Scientist: The target is Coniochaeta aspartate--tRNA ligase: MAIAADFQRVYEVGPVFYFKNSGSDECLAEYIGLDLEMTLSYSYNELMQVVCGLLKDIFATVQSMRGLQILRQRQPSVDLVWPDKLPIVHFGDALQMLRKDGFDAEDKDLSAQDEKRLGELVKERYESDCYVLDRLPACAQPFYMQKCVEDLAWTNSFDVFVRGQRIGSGGQRIHEPQELRMSMRNTGMSEDDVEEYLIGFDLGIPPHGGASLDLDRLVAALLQLEDHCYLLPTISGLR

The starting nanobody, numbered sequentially, is: QVQLVESGGGLVQPGRSLRLSCAASGYTSRFRYMAWYRQAPGKQRELVASIDIFRRTFYADSVKGRFTISRDNGKNTVYLQMNSLKPEDTAVYYCNVGNQVYWGQGTQVTVSS

The predicted pose of the binder on its target:
């Protein structure tokens, strides 16, 4: 990992491939992703601020492009609206907002309808098309995600939403070797079967976190598209 | 209520391949975390591989390079491609969603000559 090699911040932008089943045959599908990894000095809020700053720069740049106005002649959409500080909403508070609005949201994860409605509620309250949902439930996160010190039911992790679409996810990873070993045992792992993974942590990897963005979904949200299976040609036409 | 239905298990010779699949139903959201576990006779259930909603993966060292986990978010389905199977891979394989929250009934994989 580049952080273990003493790079403080690294990122990668490139194609991500996956198989999508169609009947008895699988189809190869593709999207453009951005992956970020960085060291943390204080808290995972540093990571969220970097991601929010990046998103605002992307929004401003894309919405100033001449190509976007041309595409909007064929596929109408309105500009994204966002404040200087993107809203960061705790998962627990989001549940309360949805329940007050009559939704029966579960405290383990949100449904697609919950996410859509939450996007509308955030837009109404904060005048923003984009927000971060943080302190996600620990039961929904991988074993390597750092739990909140205040309440182990939550994690130092987040999702990013644009117009009710989840376009990214990230969080702080466990870096303490003994804490990581404990989480692995609680997940049913043998330390012998993960020795290669543990070596870097025993050597003193610093506090760190990462985020992944689905840039195709981001562009689909910007253009208000319902189906992004043709998004790669559309993205290649934007300049 | 969430239901997990595994398929693809069976008896195979060493060196052959199997592909497991698990479809999740009764829950309308895309799960953030999906995984395969296995339990050999007389052993504790252990994590084999996991994948998140952005397809970031983790593998136990014993299967790394031989097994590949993947998912179809539109169908809430997770797959495990198991290549170069060894007798040591003999176990009941369980689908897991939500980091040990929801479990399938398991599918038997037996690797023997």
């Amino acid at each position: 990992m580049a952080i273990a090699a003493d790079f403080q911040r690294v990122y990668e932008v490139g194609p991500v491939f996956y198989f999508k089943n169609s009947g008895s045959d699988e189809c190869l599908a593709e999207y453009i992703g951005l992956d970020l990894e960085m060291t943390l000095s204080y808290s995972y809020n540093e990571l969220m601020q970097v991601v929010c700053g990046l998103l605002k720069d992307i929004f401003a740049t894309v919405q100033s492009m001449r190509g976007l106005q041309i595409l909007r002649q064929r596929q109408p959409s309105v500009d994204l609206v966002w404040p200087d500080k993107l809203p960061i909403v705790h998962f627990g508070d989001a549940l309360q907002m949805l329940r007050k609005d009559g939704f029966d949201a579960e405290d383990k994860d949100l449904s697609a309808q919950d996410e859509k409605r939450l996007g509308e509620l955030v837009k109404e309250r904060y005048e923003s098309d984009c927000y971060v949902l943080d302190r996600l439930p620990a039961c929904a996160q991988p074993f390597y995600m750092q739990k909140c010190v205040e309440d182990l039911a939550w994690t130092n992790s987040f999702d990013v939403f644009v117009r009710g679409q989840r376009i990214g996810s990230g969080g702080q990873r466990i870096h303490e070797p003994q804490e990581l070993r404990m989480s692995m045992r609680n997940t049913g792992m043998s330390e012998d079967d993960v020795e290669e993974y543990l070596i870097g942590f025993d050597l003193g990897i610093p506090p760190h976190g990462g985020a992944s963005l689905d840039l195709d979904r981001l562009v689909a949200a910007l253009l208000q598209l319902e189906d992004h299976c043709y998004l790669l040609p559309t993205i290649s036409g934007l300049r | 209520q969430v239901q997990l239905v595994e398929s693809g298990g069976g008896l195979v010779q060493p060196g052959r391949s199997l592909r497991l699949s698990c479809a999740a139903s009764g829950y309308t959201s895309r799960f953030r975390y999906m995984a395969w576990y296995r339990q050999a006779p007389g052993k504790q259930r252990e994590l084999v591989a996991s994948i998140d909603i952005f397809r970031r993966t983790f593998y136990a060292d014993s299967v790394k390079g031989r097994f590949t986990i993947s998912r179809d978010n539109g169908k809430n389905t997770v797959y495990l491609q198991m290549n170069s199977l060894k007798p040591e891979d003999t176990a009941v394989y369980y689908c897991n969603v939500g980091n040990q929250v929801y479990w399938g009934q398991g599918t038997q994989v037996t690797v023997s000559s």

Colleague: Every structure and binding outcome here is computed, not measured.

Scientist: What happens with tyrosine 27 to proline, in CDR1?

Colleague: Predicted binding is reduced. Tyrosine only grazes the target, whereas proline rests against its Asp109 and Ser111. However, binder Ser29 loses its packing with Ser111, perhaps because proline constrains the loop.

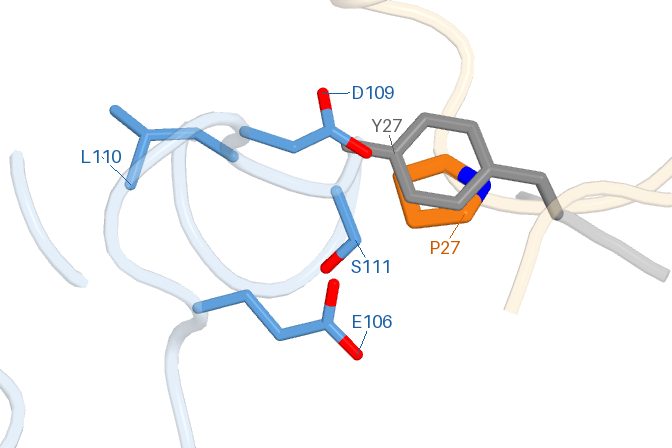
Tyrosine 27 to proline near Asp109 and Ser111, with the old side chain gray, the new orange and target residues blue. Here and below, any dashes link polar atoms that lie close in one sampled model; some don't hold up in repeat predictions, and the text doesn't count them.

Scientist: And asparagine 99 to aspartate, in CDR3?

Colleague: The calculation strongly disfavors it. Asparagine hydrogen-bonds to the target's Gln141 backbone, while the mutant has no reliable placement. Aspartate may fare poorly because its side chain cannot donate a hydrogen bond.

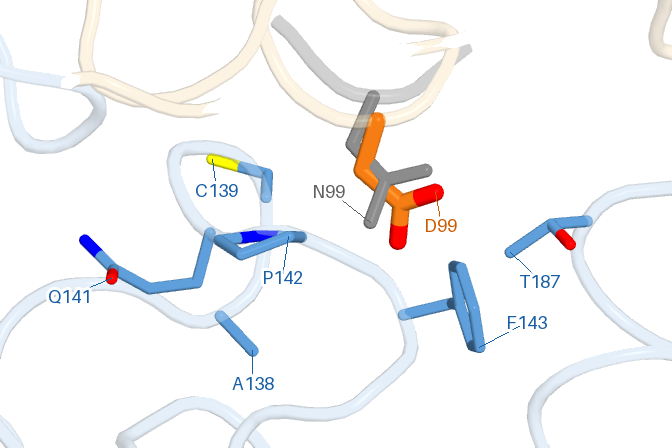
Asparagine 99 to aspartate, near target Cys139 and Gln141.

Scientist: Tyrosine 102 to lysine, in the same loop?

Colleague: It underperforms in silico. Tyrosine just brushes target Glu106 and Lys108, and the mutant's binding position is uncertain, so the contacts offer little explanation.

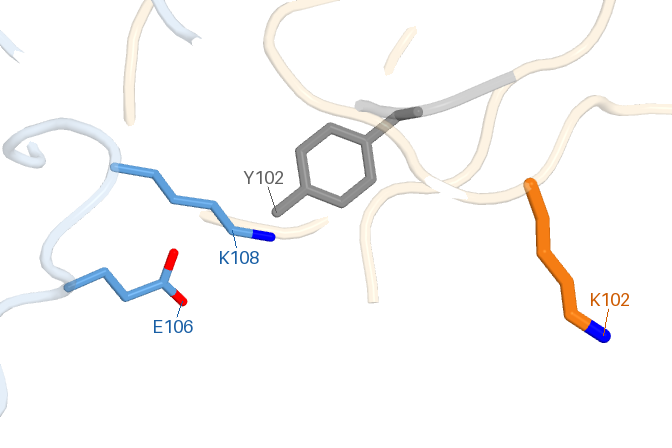
Tyrosine 102 to lysine, overlaid on the earlier pose beside target Glu106 and Lys108.

Scientist: What about serine 29 to arginine, in CDR1?

Colleague: The modelled interface deteriorates. Arginine keeps contact with target Ser111 and adds a salt bridge to Glu106, but gives up serine's hydrogen bond to the Leu110 backbone. That close polar fit may matter more than the new charge pair.

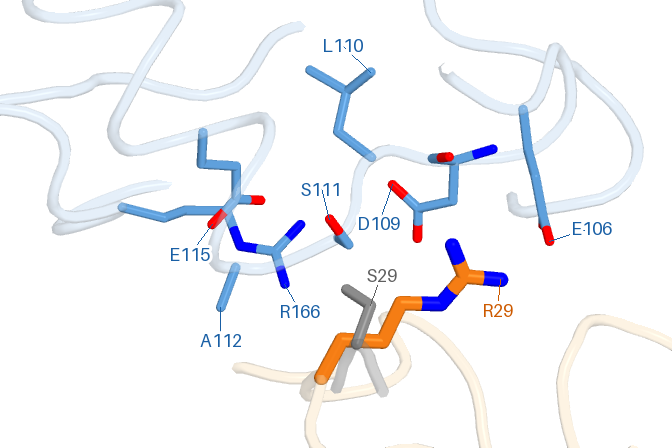
Serine 29 to arginine, near target Glu106, Leu110 and Ser111.

Scientist: Phenylalanine 54 to methionine, in CDR2?

Colleague: Predicted binding is improved, making this the working design. Both lie against target Gly168, Ser169 and Ser212. Methionine trades contacts with Tyr31 and Ile167 for Leu213 and Asp214, and binder Asn99 gains a backbone hydrogen bond with target Cys139. A flexible chain plausibly follows these strands better than a rigid ring.

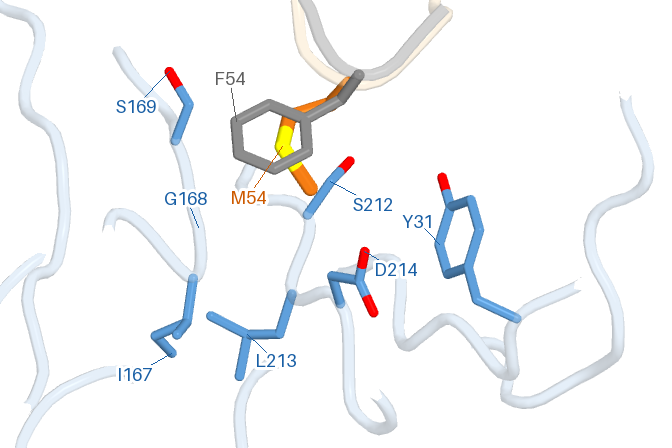
Phenylalanine 54 to methionine, near target Gly168, Ser169 and Ser212.

Scientist: Then methionine 54 to leucine?

Colleague: That underperforms badly in silico. Methionine's fit along the strands gives way to an uncertain binding position. Leucine is hydrophobic too, but branched and shorter, which suggests that shape matters here.

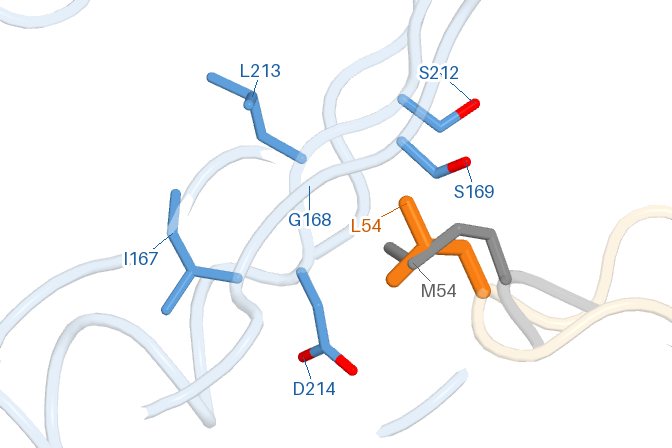
Methionine 54 to leucine, near target Ser169, Ser212 and Leu213.

Scientist: How does methionine 34 to glutamate, in CDR1, fare?

Colleague: The calculation favors it, and it joins the working design. Neither residue touches the target consistently, so any effect is probably indirect. Elsewhere, binder Asp52 gains a hydrogen bond to target Tyr144, while binder Asp72 loses contact with target Lys20.

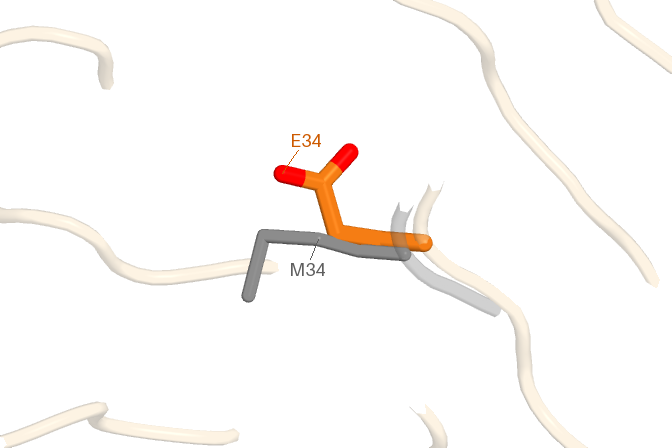
Methionine 34 to glutamate, with no target residue close enough to draw.

Scientist: Next door, tyrosine 33 to tryptophan?

Colleague: Predicted binding is essentially unchanged, so tyrosine stays. Both rings sit against target Gln141 and Pro142. Tryptophan also reaches Thr187, but binder Tyr37 loses its packing there and Asn99 loses its backbone bond to Cys139. The gains and losses may cancel.

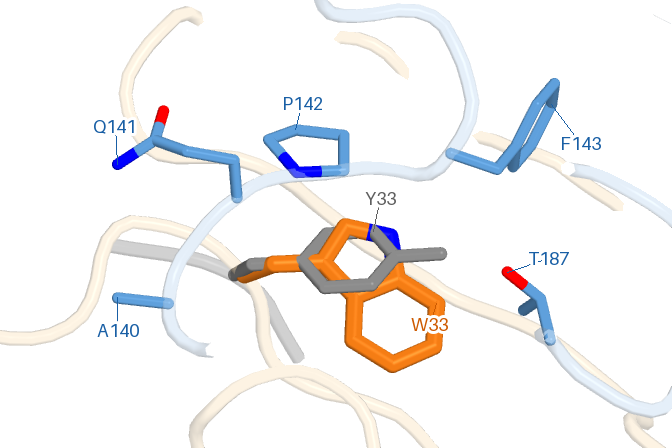
Tyrosine 33 to tryptophan, near target Gln141, Pro142 and Thr187.

Scientist: And asparagine 99 to leucine?

Colleague: The modelled interface deteriorates sharply. Leucine retains the backbone bond with target Cys139 and meets Phe143, but loses the hydrogen bond to Gln141. Together with the aspartate mutant, this suggests a preference for a neutral polar side chain.

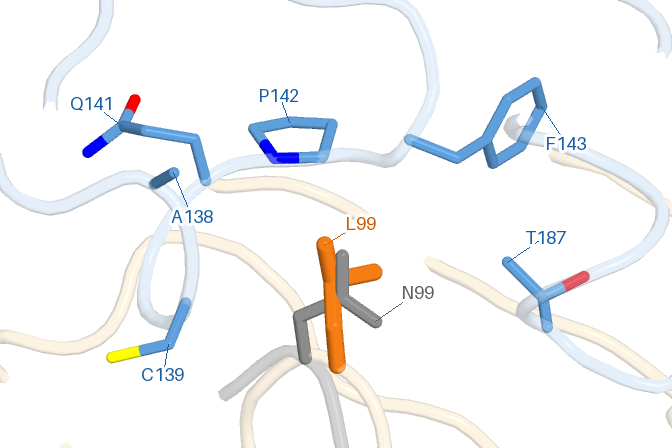
Asparagine 99 to leucine, near target Cys139, Gln141 and Phe143.

Scientist: What does arginine 56 to lysine do in CDR2?

Colleague: It outperforms the working design in silico and is carried forward. Arginine lies against target Tyr144 and Arg173, putting two positive charges together. Lysine keeps the Tyr144 contact without pressing on Arg173, which probably eases repulsion.

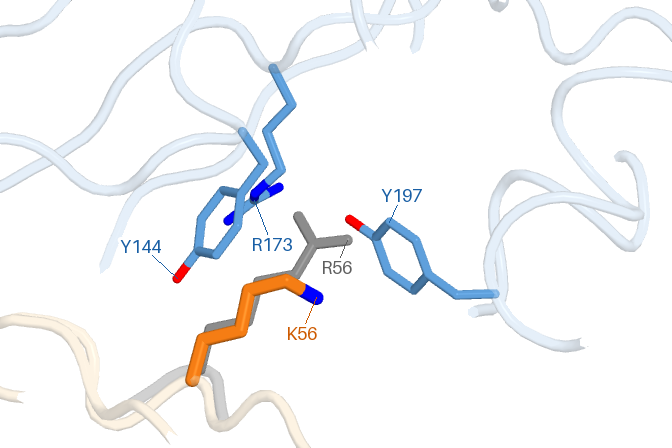
Arginine 56 to lysine, near target Tyr144 and Arg173.

Scientist: Suppose we now swap methionine 54 to phenylalanine?

Colleague: Predicted binding is greatly reduced. The nanobody shifts, and the ring keeps target Ala211 and Ser212 but exchanges Ser169 and Gly170 for Arg173 and Gly210. Binder Ile53 loses contact with target Arg166, as does Lys56 with Tyr144. The original ring seems hard to accommodate without disturbing its neighbours.

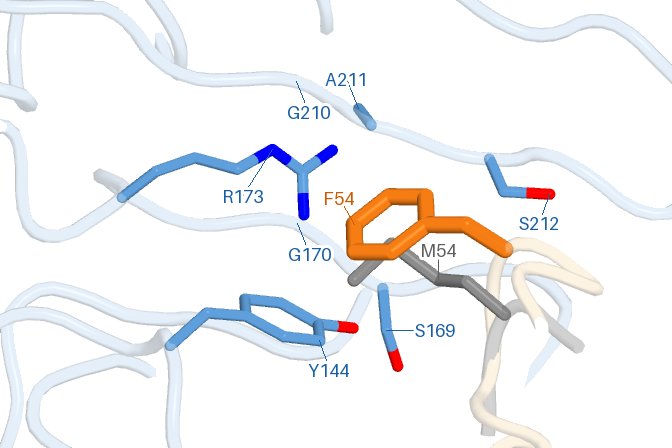
Methionine 54 to phenylalanine, near target Ser169, Arg173 and Ser212.

Scientist: Aspartate 52 to asparagine, also in CDR2?

Colleague: This swap is heavily disfavored by the calculation. Aspartate hydrogen-bonds to target Tyr144, whereas asparagine only skims it and Pro142, and binder Met54 changes its contacts. The charged carboxylate is probably the better acceptor and may steady the loop.

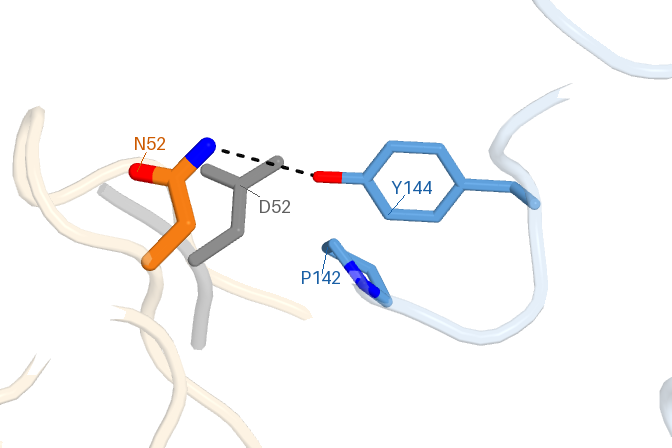
Aspartate 52 to asparagine, near target Pro142 and Tyr144.

Scientist: How about arginine 32 to histidine, in CDR1?

Colleague: The modelled interface improves, and histidine enters the working design. Arginine forms a salt bridge with target Asp159 but sits near the positive Arg166. Histidine hydrogen-bonds to both Asp109 and Asp159 and nestles against Leu136 and Gln141, while binder Arg30 gains a backbone bond to Arg166. A compact, largely neutral ring may satisfy the acids with less repulsion.

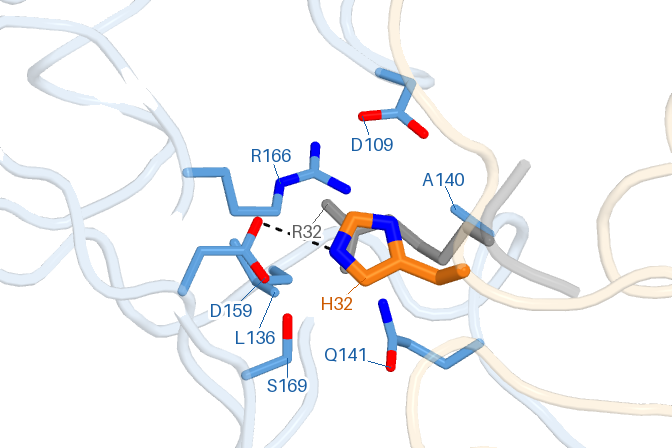
Arginine 32 to histidine, near target Asp109, Asp159 and Arg166.

Scientist: And serine 29 to methionine?

Colleague: The calculation disfavors it by a wide margin. Serine now hydrogen-bonds to target Glu115 and Arg166 as well as the Leu110 backbone, while the mutant cannot be placed dependably. As with arginine, a long side chain seems a poor substitute for the small hydroxyl.

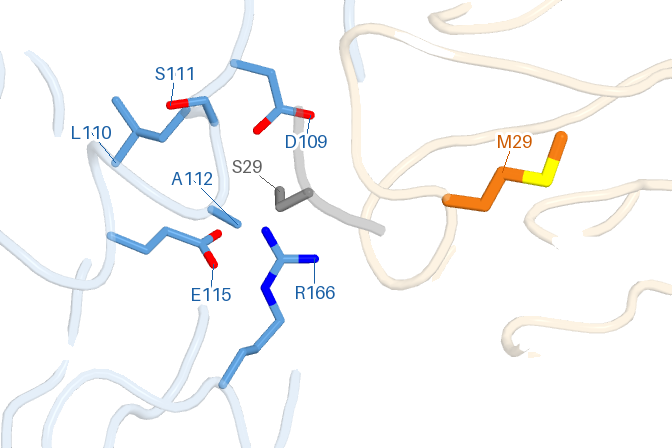
Serine 29 to methionine, overlaid on the earlier pose near target Leu110, Glu115 and Arg166.

Scientist: Which design is best overall?

Colleague: The one carrying His32, Glu34, Met54 and Lys56. It far outperforms the start in silico, and its interface is predicted with confidence: QVQLVESGGGLVQPGRSLRLSCAASGYTSRFHYEAWYRQAPGKQRELVASIDIMRKTFYADSVKGRFTISRDNGKNTVYLQMNSLKPEDTAVYYCNVGNQVYWGQGTQVTVSS

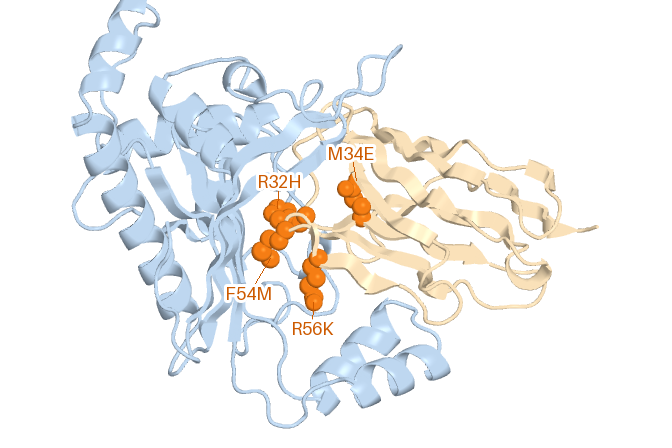
The final complex, with the target pale blue, the binder pale orange and the changed side chains as orange spheres.

Scientist: So what does this target want from a binder?

Colleague: The predictions favor compact polar side chains at the binder's hydrogen-bonding sites: Ser29 by target Leu110 and Glu115, His32 between Asp109 and Asp159, Asp52 at Tyr144, and Asn99 by Cys139 and Thr187. They prefer flexible Met54 against the strands around Ser169 and Ser212, and lysine over arginine at 56, although it remains near Arg173. Glu34 appears to help indirectly, and either aromatic tried at 33 serves.

Framework residues Tyr37 and Leu47 meet the target from Thr187 to Met189, and in CDR2, Phe58 lies against Phe143 and Tyr197 while Arg55 pairs with Asp35, though no swap tests these.

The calculations argue against long side chains at 29, leucine or phenylalanine at 54, asparagine at 52, aspartate or leucine at 99, proline at 27 and lysine at 102. They also suggest avoiding arginines at 32 and 56, beside the target's own Arg166 and Arg173.